# Minibinder swaps against a DUF1905 domain-containing protein

The target was a DUF1905 domain-containing protein from a Chloroflexota bacterium.

Target sequence: MSKRGDEEPAIDFEAELKPVRPGSKAAYVHVPAALASVFGSRARVPVRITLRGHSFLASLGPRGDGDFYVVVNEKMRKTAGVSAGDTVAMRIVRDDTPREVEPPPDLASALAGDPEAAVGWAKLPFSRRDEMVSWIESAKRTETRERRVETAVERLRTGARLR

Starting binder sequence: MRRRREEEEEEEEEEEEEFQELVDDYVAARPNDDSGPSPEEIREFLYDLRRNGLSPEDIPEFVQRLLESIRRYRLRRRRR

The two are predicted to dock like this:
């Protein structure tokens, strides 16, 4: 019997945090098809996960056979006090609230000083903003990151005519 | 030295291009129907993984089954 209290599809289960690979510090939770079917999707599902009293925005990622997973990133693990190998009670609720991509501090500062680039940023679809931030944040060296911010601002100013 | 730094920057740009090619491969392998993920949804998914700290080595582990499922789907529909 379904009861009021959940306006969106949700599951509650005992979640085992697994390392992504042997020796990896990245961890995820496997969500079997039998549980994930309530979400009614074969694609990425935006969700809110709750574990040990802490809630986080996350994504339920498809594995292509009806099974899903959710990454429990380092910040989540530190906040909730969990580690790979732990089993914890987890609640997953579908949350279709539009997500925003916040520019990292260095990009945000650059945009604040360049109104044309800021307009370009605001016009980008979510996926393109996400790609740009990911590109900037994946830089390993400070100098590379600074150049990527400079390049991102230039592309935003010119409207991203890259062929 | 500037040349050493430039070589390291080129290496990072090559790594980014490899990730973008991986993303394009997954987009191309998706089922071409209304029930599957759109190109934008696949991009958001893969970039979300990287934003959450997964390395390029980690990403194929998560999407390997998706690619196989898409391949099986295409074969069943007999594209000819």
């Amino acid at each position: 019997m379904s009861k009021r209290g959940d306006e969106e599809p949700a599951i509650d289960f005992e979640a085992e945090l697994k390392p992504v690979r042997p020796g990896s510090k990245a961890a995820y939770v496997h969500v079997p098809a039998a549980l994930a079917s309530v979400f009614g999707s074969r694609a990425r599902v935006p969700v809110r996960i709750t574990l040990r009293g802490h809630s986080f925005l996350a994504s339920l990622g498809p594995r292509g056979d009806g099974d899903f997973y959710v990454v429990v990133n380092e910040k989540m693990r530190k906040t909730a006090g969990v580690s790979a190998g732990d089993t914890v009670a987890m609640r997953i609720v579908r949350d279709d609230t539009p997500r925003e991509v916040e520019p990292p501090p260095d990009l945000a500062s650059a945009l604040a000083g360049d109104p044309e680039a800021a307009v370009g940023w605001a016009k980008l679809p979510f996926s393109r903003r996400d790609e740009m931030v990911s590109w900037i944040e994946s830089a390993k060296r400070t100098e590379t990151r600074e150049r990527r911010v400079e390049t991102a601002v230039e592309r935003l100013r010119t409207g991203a005519r890259l062929r | 030295m500037r040349r050493r730094r430039e070589e390291e920057e080129e290496e990072e740009e090559e790594e980014e291009e490899e990730f973008q090619e991986l993303v394009d491969d997954y987009v191309a392998a998706r089922p071409n129907d209304d029930s599957g993920p759109s190109p934008e949804e696949i991009r958001e998914f893969l970039y979300d993984l990287r934003r959450n700290g997964l390395s390029p080595e980690d990403i194929p582990e998560f999407v390997q089954r998706l690619l196989e499922s898409i391949r099986r789907y295409r074969l069943r529909r007999r594209r000819r």

Every statement about binding here rests on a prediction, with structures and outcomes alike computed rather than measured.

## Helix 2 and the loop after it

The first mutant, p.Asp48Leu in the binder's helix 2, ranked lower than the starting design. Asp48 had donated no large greasy surface, but it had made a hydrogen bond to target Ser59, which leucine cannot do. The mutant could not be placed on the target with confidence, so the loss of that polar contact was a plausible but unconfirmed cause. The starting design remained the parent.

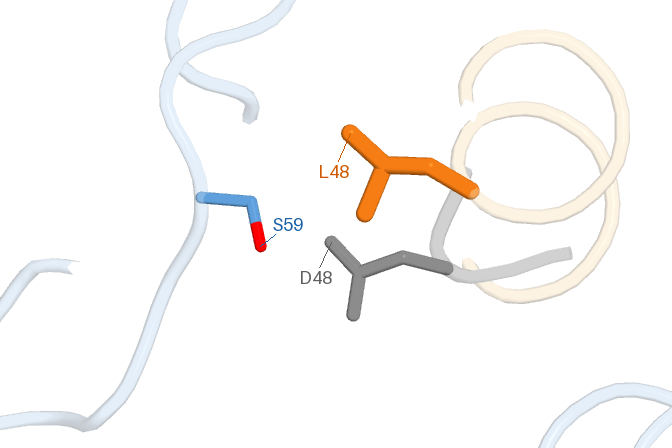
The p.Asp48Leu swap beside target Ser59, with the old side chain in gray, the new one in orange and target residues in blue. In every panel, a dashed line is a polar contact in that particular model; the description keeps to bonds found in a majority of the models.

In the loop after helix 2, p.Leu54Met ranked about level with the parent. Leucine had rested on target Val71, while the longer, more flexible methionine also reached target Val20 and Ala26. Binder Leu66 picked up target Arg63 as well. Touching more of the surface brought no evident benefit here, and the swap was not kept.

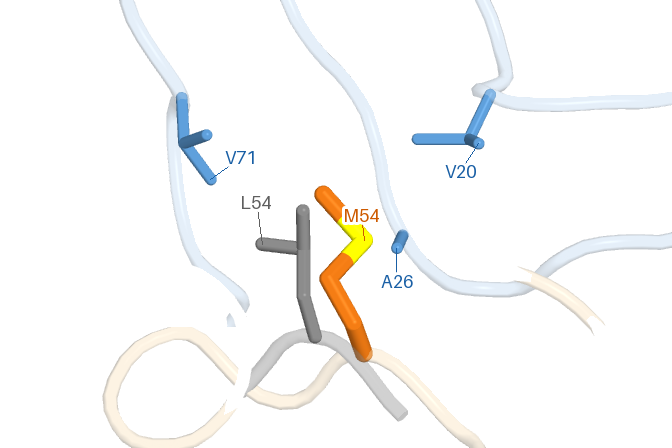
The p.Leu54Met swap with target Val20, Ala26 and Val71.

Back in helix 2, p.Phe45Leu left predicted binding essentially unchanged. The phenyl ring had lain against target Arg44 and Tyr69, which the smaller leucine only grazed. The pose shifted: binder Asp58 and Leu66 gained packing against target Arg21 and Arg63, respectively, while binder Glu44 lost its salt bridge to target Arg44. Gains and losses may have cancelled, and the parent stood.

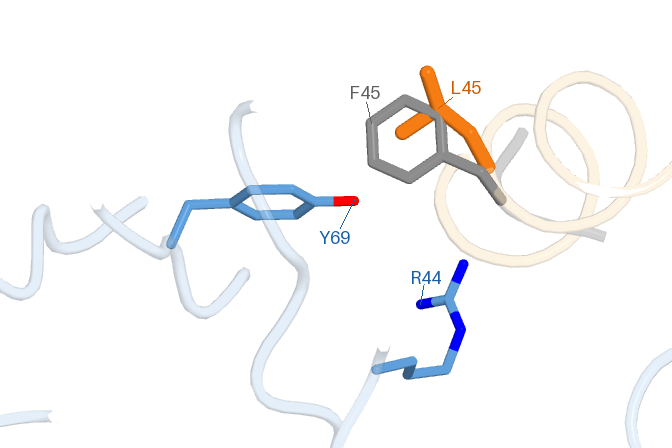
The p.Phe45Leu swap near target Arg44 and Tyr69, with the old binder laid onto the new pose.

The calculation was indifferent to p.Tyr47Phe, in the same helix. Either ring packed against target Glu131, suggesting that the tyrosine hydroxyl contributed little. Binder Glu9 also came to rest on target Arg141, but the swap was not carried forward.

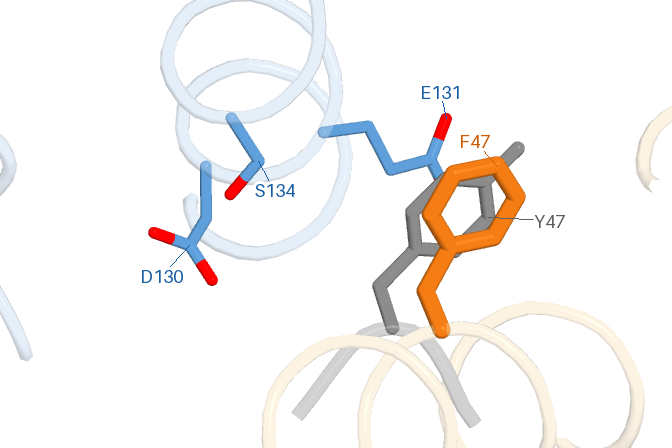
The p.Tyr47Phe swap with target Asp130, Glu131 and Ser134.

## Helices 1 and 3

The helix 1 mutant p.Glu15His ranked about the same as the parent and was set aside. Neither side chain held a steady contact with the target, which probably explained why removing the negative charge mattered so little. The pose did move, adding packing between binder Arg51 and target Glu131, and between binder Asp58 and target Arg21.

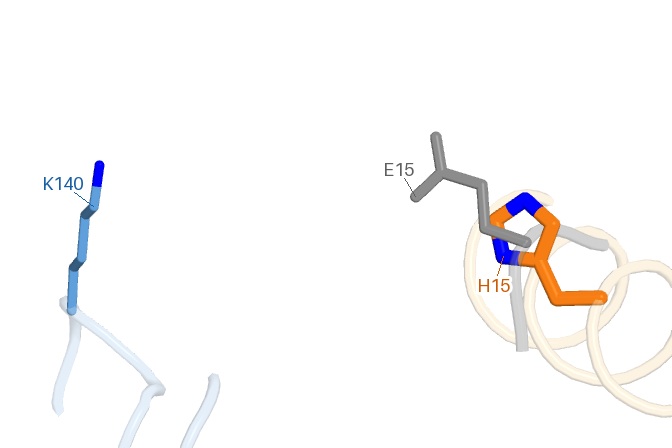
The p.Glu15His swap with target Lys140.

In helix 3, p.Asp58Tyr was predicted to bind more weakly. Asp58 had sat against target Val20 and formed a salt bridge with target Arg21. Tyrosine removed the charge and added a bulky ring, and no reliable pose emerged to show which mattered more. The parent kept its aspartate.

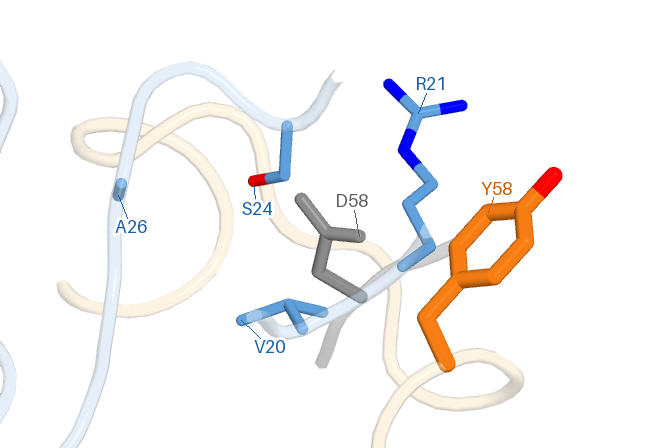
The p.Asp58Tyr swap with target Val20, Arg21, Ser24 and Ala26.

One turn along, p.Phe62Ala was disfavored by the calculation. Phe62 had packed against target Tyr69, and alanine's methyl group offers little of a ring's nonpolar surface. Lost packing was the likely cause, although the mutant's position on the target was too uncertain to check. Phe62 stayed.

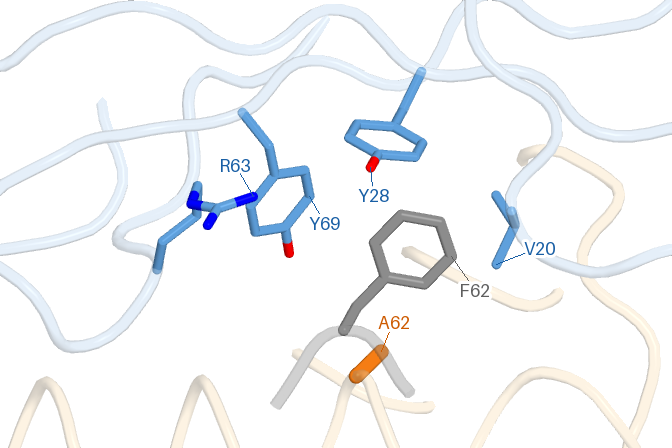
The p.Phe62Ala swap with target Val20, Tyr28, Arg63 and Tyr69.

Farther along helix 3, p.Ile70Arg ranked higher than the parent. Neither isoleucine nor arginine made a persistent contact with the target in this comparison, so the contacts did not explain the gain. A charged side chain might simply have suited that spot on the helix better than a nonpolar one. This mutant became the parent.

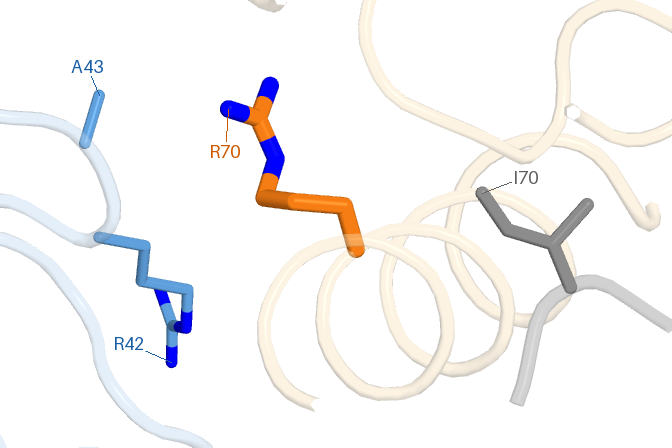
The p.Ile70Arg swap with target Arg42 and Ala43, with the old binder laid onto the new pose.

## Around the target's Val20, Tyr69 and Val71

On the Arg70 parent, p.Ser55Phe, in the loop between helices 2 and 3, was predicted to diminish binding sharply. Ser55 had no stable partner on the target, and the mutant gave no trustworthy pose, so no lost contact accounted for the drop. Serines just ahead of a helix often stabilize its first turn, and phenylalanine may have disturbed that local structure. The swap was dropped.

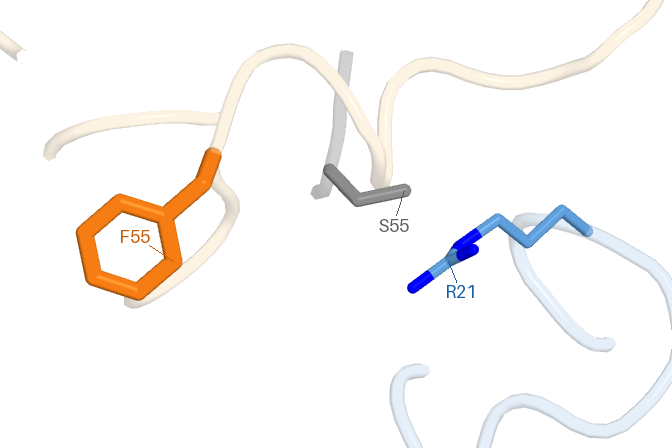
The p.Ser55Phe swap with target Arg21.

The helix 2 swap p.Phe45Leu came up again, now alongside Arg70, and was favored by the calculation. In this parent Phe45 had packed only against target Tyr69; leucine lightly brushed that residue and target Arg44. The gains lay elsewhere: binder Asp58 formed a hydrogen bond to target Ser24, and binder Ser69 and Tyr73 settled against target Asp65. The smaller side chain may have let helix 3 sit more snugly. A swap that had been neutral in one background thus helped in another, and Leu45 joined Arg70 in the parent.

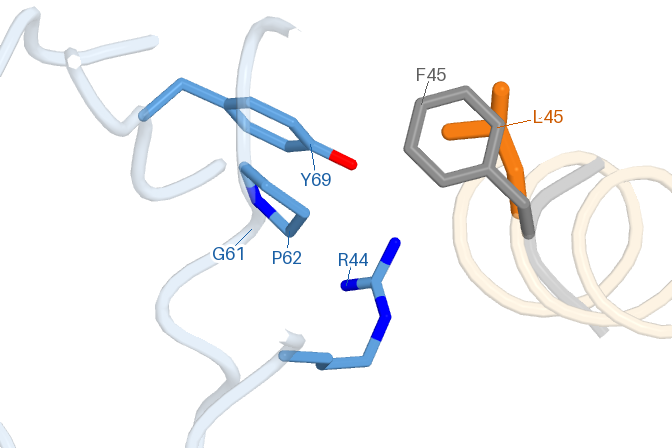
The p.Phe45Leu swap with target Arg44, Gly61, Pro62 and Tyr69.

A turn farther along helix 2, p.Leu49Lys ranked far lower and was discarded. Leu49 had only just reached target Val71 in this parent, and the mutant could not be confidently positioned. Lysine probably brought a charge into nonpolar surroundings, either at the interface or between the binder's own helices. A light contact was evidently no guarantee that a position was free to change.

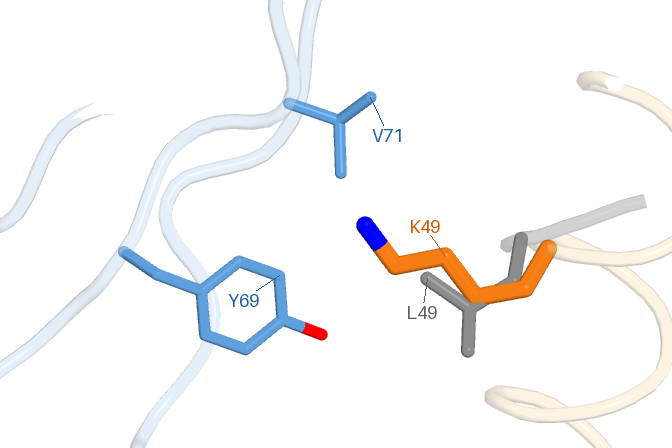
The p.Leu49Lys swap near target Tyr69 and Val71, with the mutant laid onto the parent's pose.

In helix 3, p.Phe62Tyr was predicted to bind much more weakly. By now Phe62 nestled against target Val20, Tyr28 and Tyr69. Tyrosine added only a hydroxyl, but that group needs room and a hydrogen-bond partner, and it may have found neither; there was no dependable pose to inspect. Together with the alanine mutant, this pointed to a need for a large, wholly nonpolar side chain. Phe62 was retained.

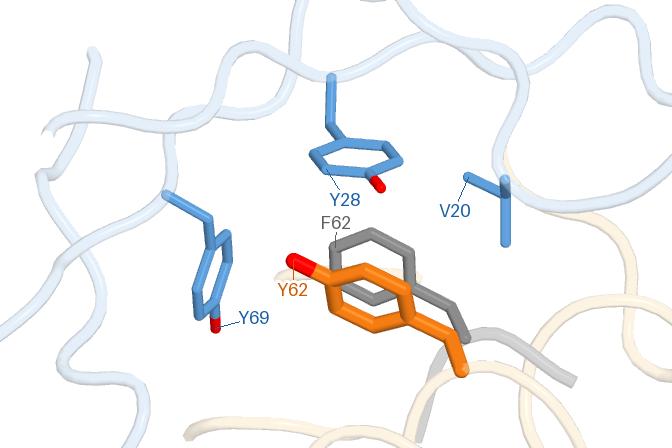
The p.Phe62Tyr swap with target Val20, Tyr28 and Tyr69.

In the loop after helix 2, p.Leu54Trp was predicted to boost binding greatly. Leucine had contacted target Val20 and Ala26 in this parent, and tryptophan kept both while extending to target Tyr28 and Val71. Binder Leu49 gained packing against target Tyr69, and binder Arg51 against target Phe126. On the other side of the balance, binder Ser69 lost target Asp65, and binder Glu16 came near the like charge of target Glu131.

The broad, rigid indole probably covered this nonpolar patch more fully. Methionine, on an earlier parent, had reached the same residues except target Tyr28 without benefit, so that tyrosine or the ring's shape may have made the difference. Trp54 was carried forward.

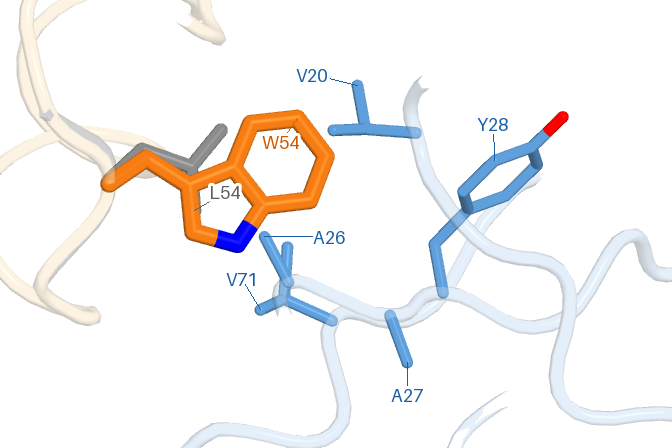
The p.Leu54Trp swap with target Val20, Ala26, Ala27, Tyr28 and Val71.

## The target's charged helix and the binder's first loop

Against the Trp54 parent, the helix 2 mutant p.Tyr47Val ranked lower. Tyrosine had spanned target Arg128 and Glu131, whereas the short valine kept only Glu131. In helix 1, binder Glu9 lost its hydrogen bonds to the backbone of target Lys140 and Arg141, along with its packing against Lys140. Binder Arg5 gained packing and a backbone hydrogen bond with target Arg141, but this put like charges close together. Since phenylalanine had been tolerated earlier, the ring seemed to be the useful feature, and Tyr47 stayed.

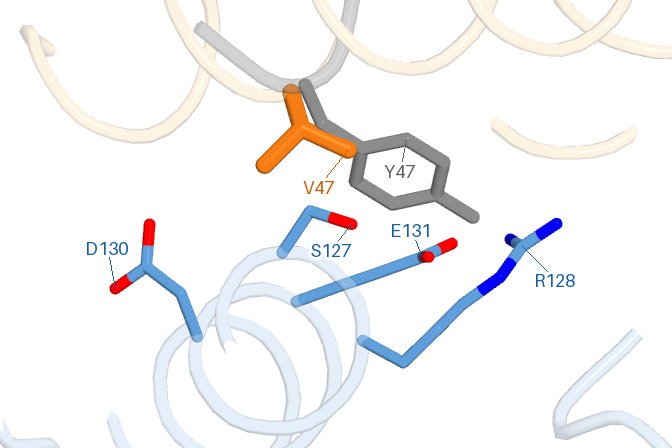
The p.Tyr47Val swap with target Ser127, Arg128, Asp130 and Glu131.

In the loop between helices 1 and 2, p.Asp34Gly made no appreciable difference to the ranking. Neither residue engaged the target steadily. Binder Glu9 lost the same contacts as in the valine mutant but gained a salt bridge to target Arg147. Binder Glu8 paired with target Arg141, which also came near the like-charged binder Arg5. Helix 1 appeared able to trade one set of polar partners for another at little cost. The swap was not adopted.

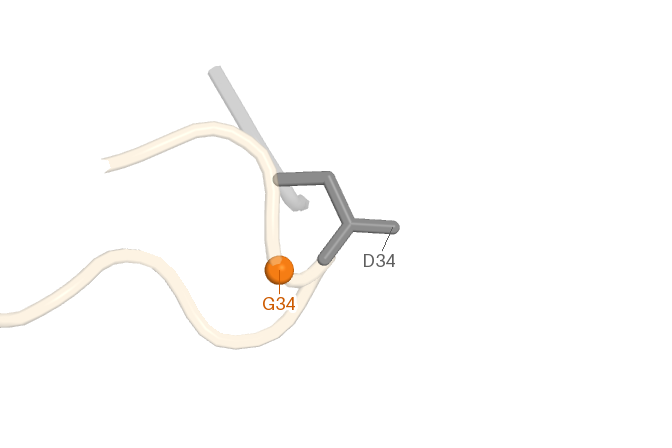
The p.Asp34Gly swap, with no target residue close enough to be drawn.

## The interface as a whole

The best design was the parent carrying p.Ile70Arg, p.Phe45Leu and p.Leu54Trp. It ranked far higher than the start, and its interface was predicted with confidence.

Final binder sequence: MRRRREEEEEEEEEEEEEFQELVDDYVAARPNDDSGPSPEEIRELLYDLRRNGWSPEDIPEFVQRLLESRRRYRLRRRRR

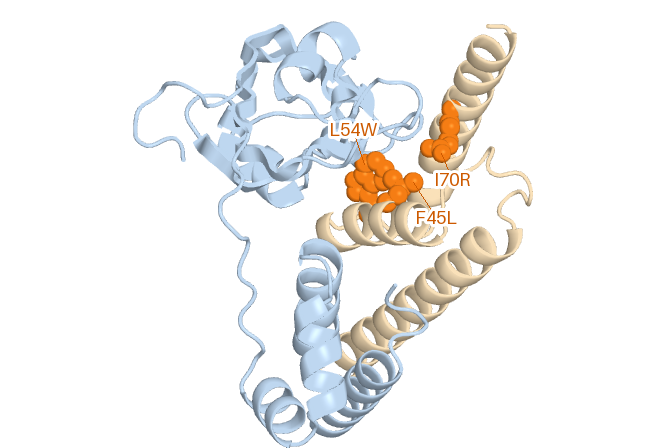
The whole final complex, with the target in pale blue, the binder in pale orange and the changed side chains Leu45, Trp54 and Arg70 as orange spheres.

Above all, the predictions favored nonpolar cover for target Val20, Ala26, Tyr28, Tyr69 and Val71. On the binder, that meant a broad aromatic at 54, phenylalanine at 62 and leucine at 49. Leucine at 45 was preferred only once Arg70 was present. Arg70 touched target Gly64 in the final model, though its original benefit remained unexplained.

Around that patch, the calculation preferred small acidic residues at binder positions 48 and 58 to the bulkier, uncharged ones tried. In the final model, Asp48 paired with target Arg44 and hydrogen-bonded to target Tyr69, while Asp58 engaged target Arg21 and Ser24. An aromatic ring at binder position 47 suited target Arg128 and Glu131. Further salt bridges joined binder Arg51 to target Asp130, and the acidic residues of helix 1 to target Lys140, Arg141, Arg148 and Arg161, but no swap tested these directly.

The changes to avoid, by these predictions, were above all a lysine at binder position 49, a hydroxyl on the ring at 62 and a phenylalanine in place of the loop's Ser55. Trimming the rings at 47 or 62 to small aliphatic side chains was also disfavored.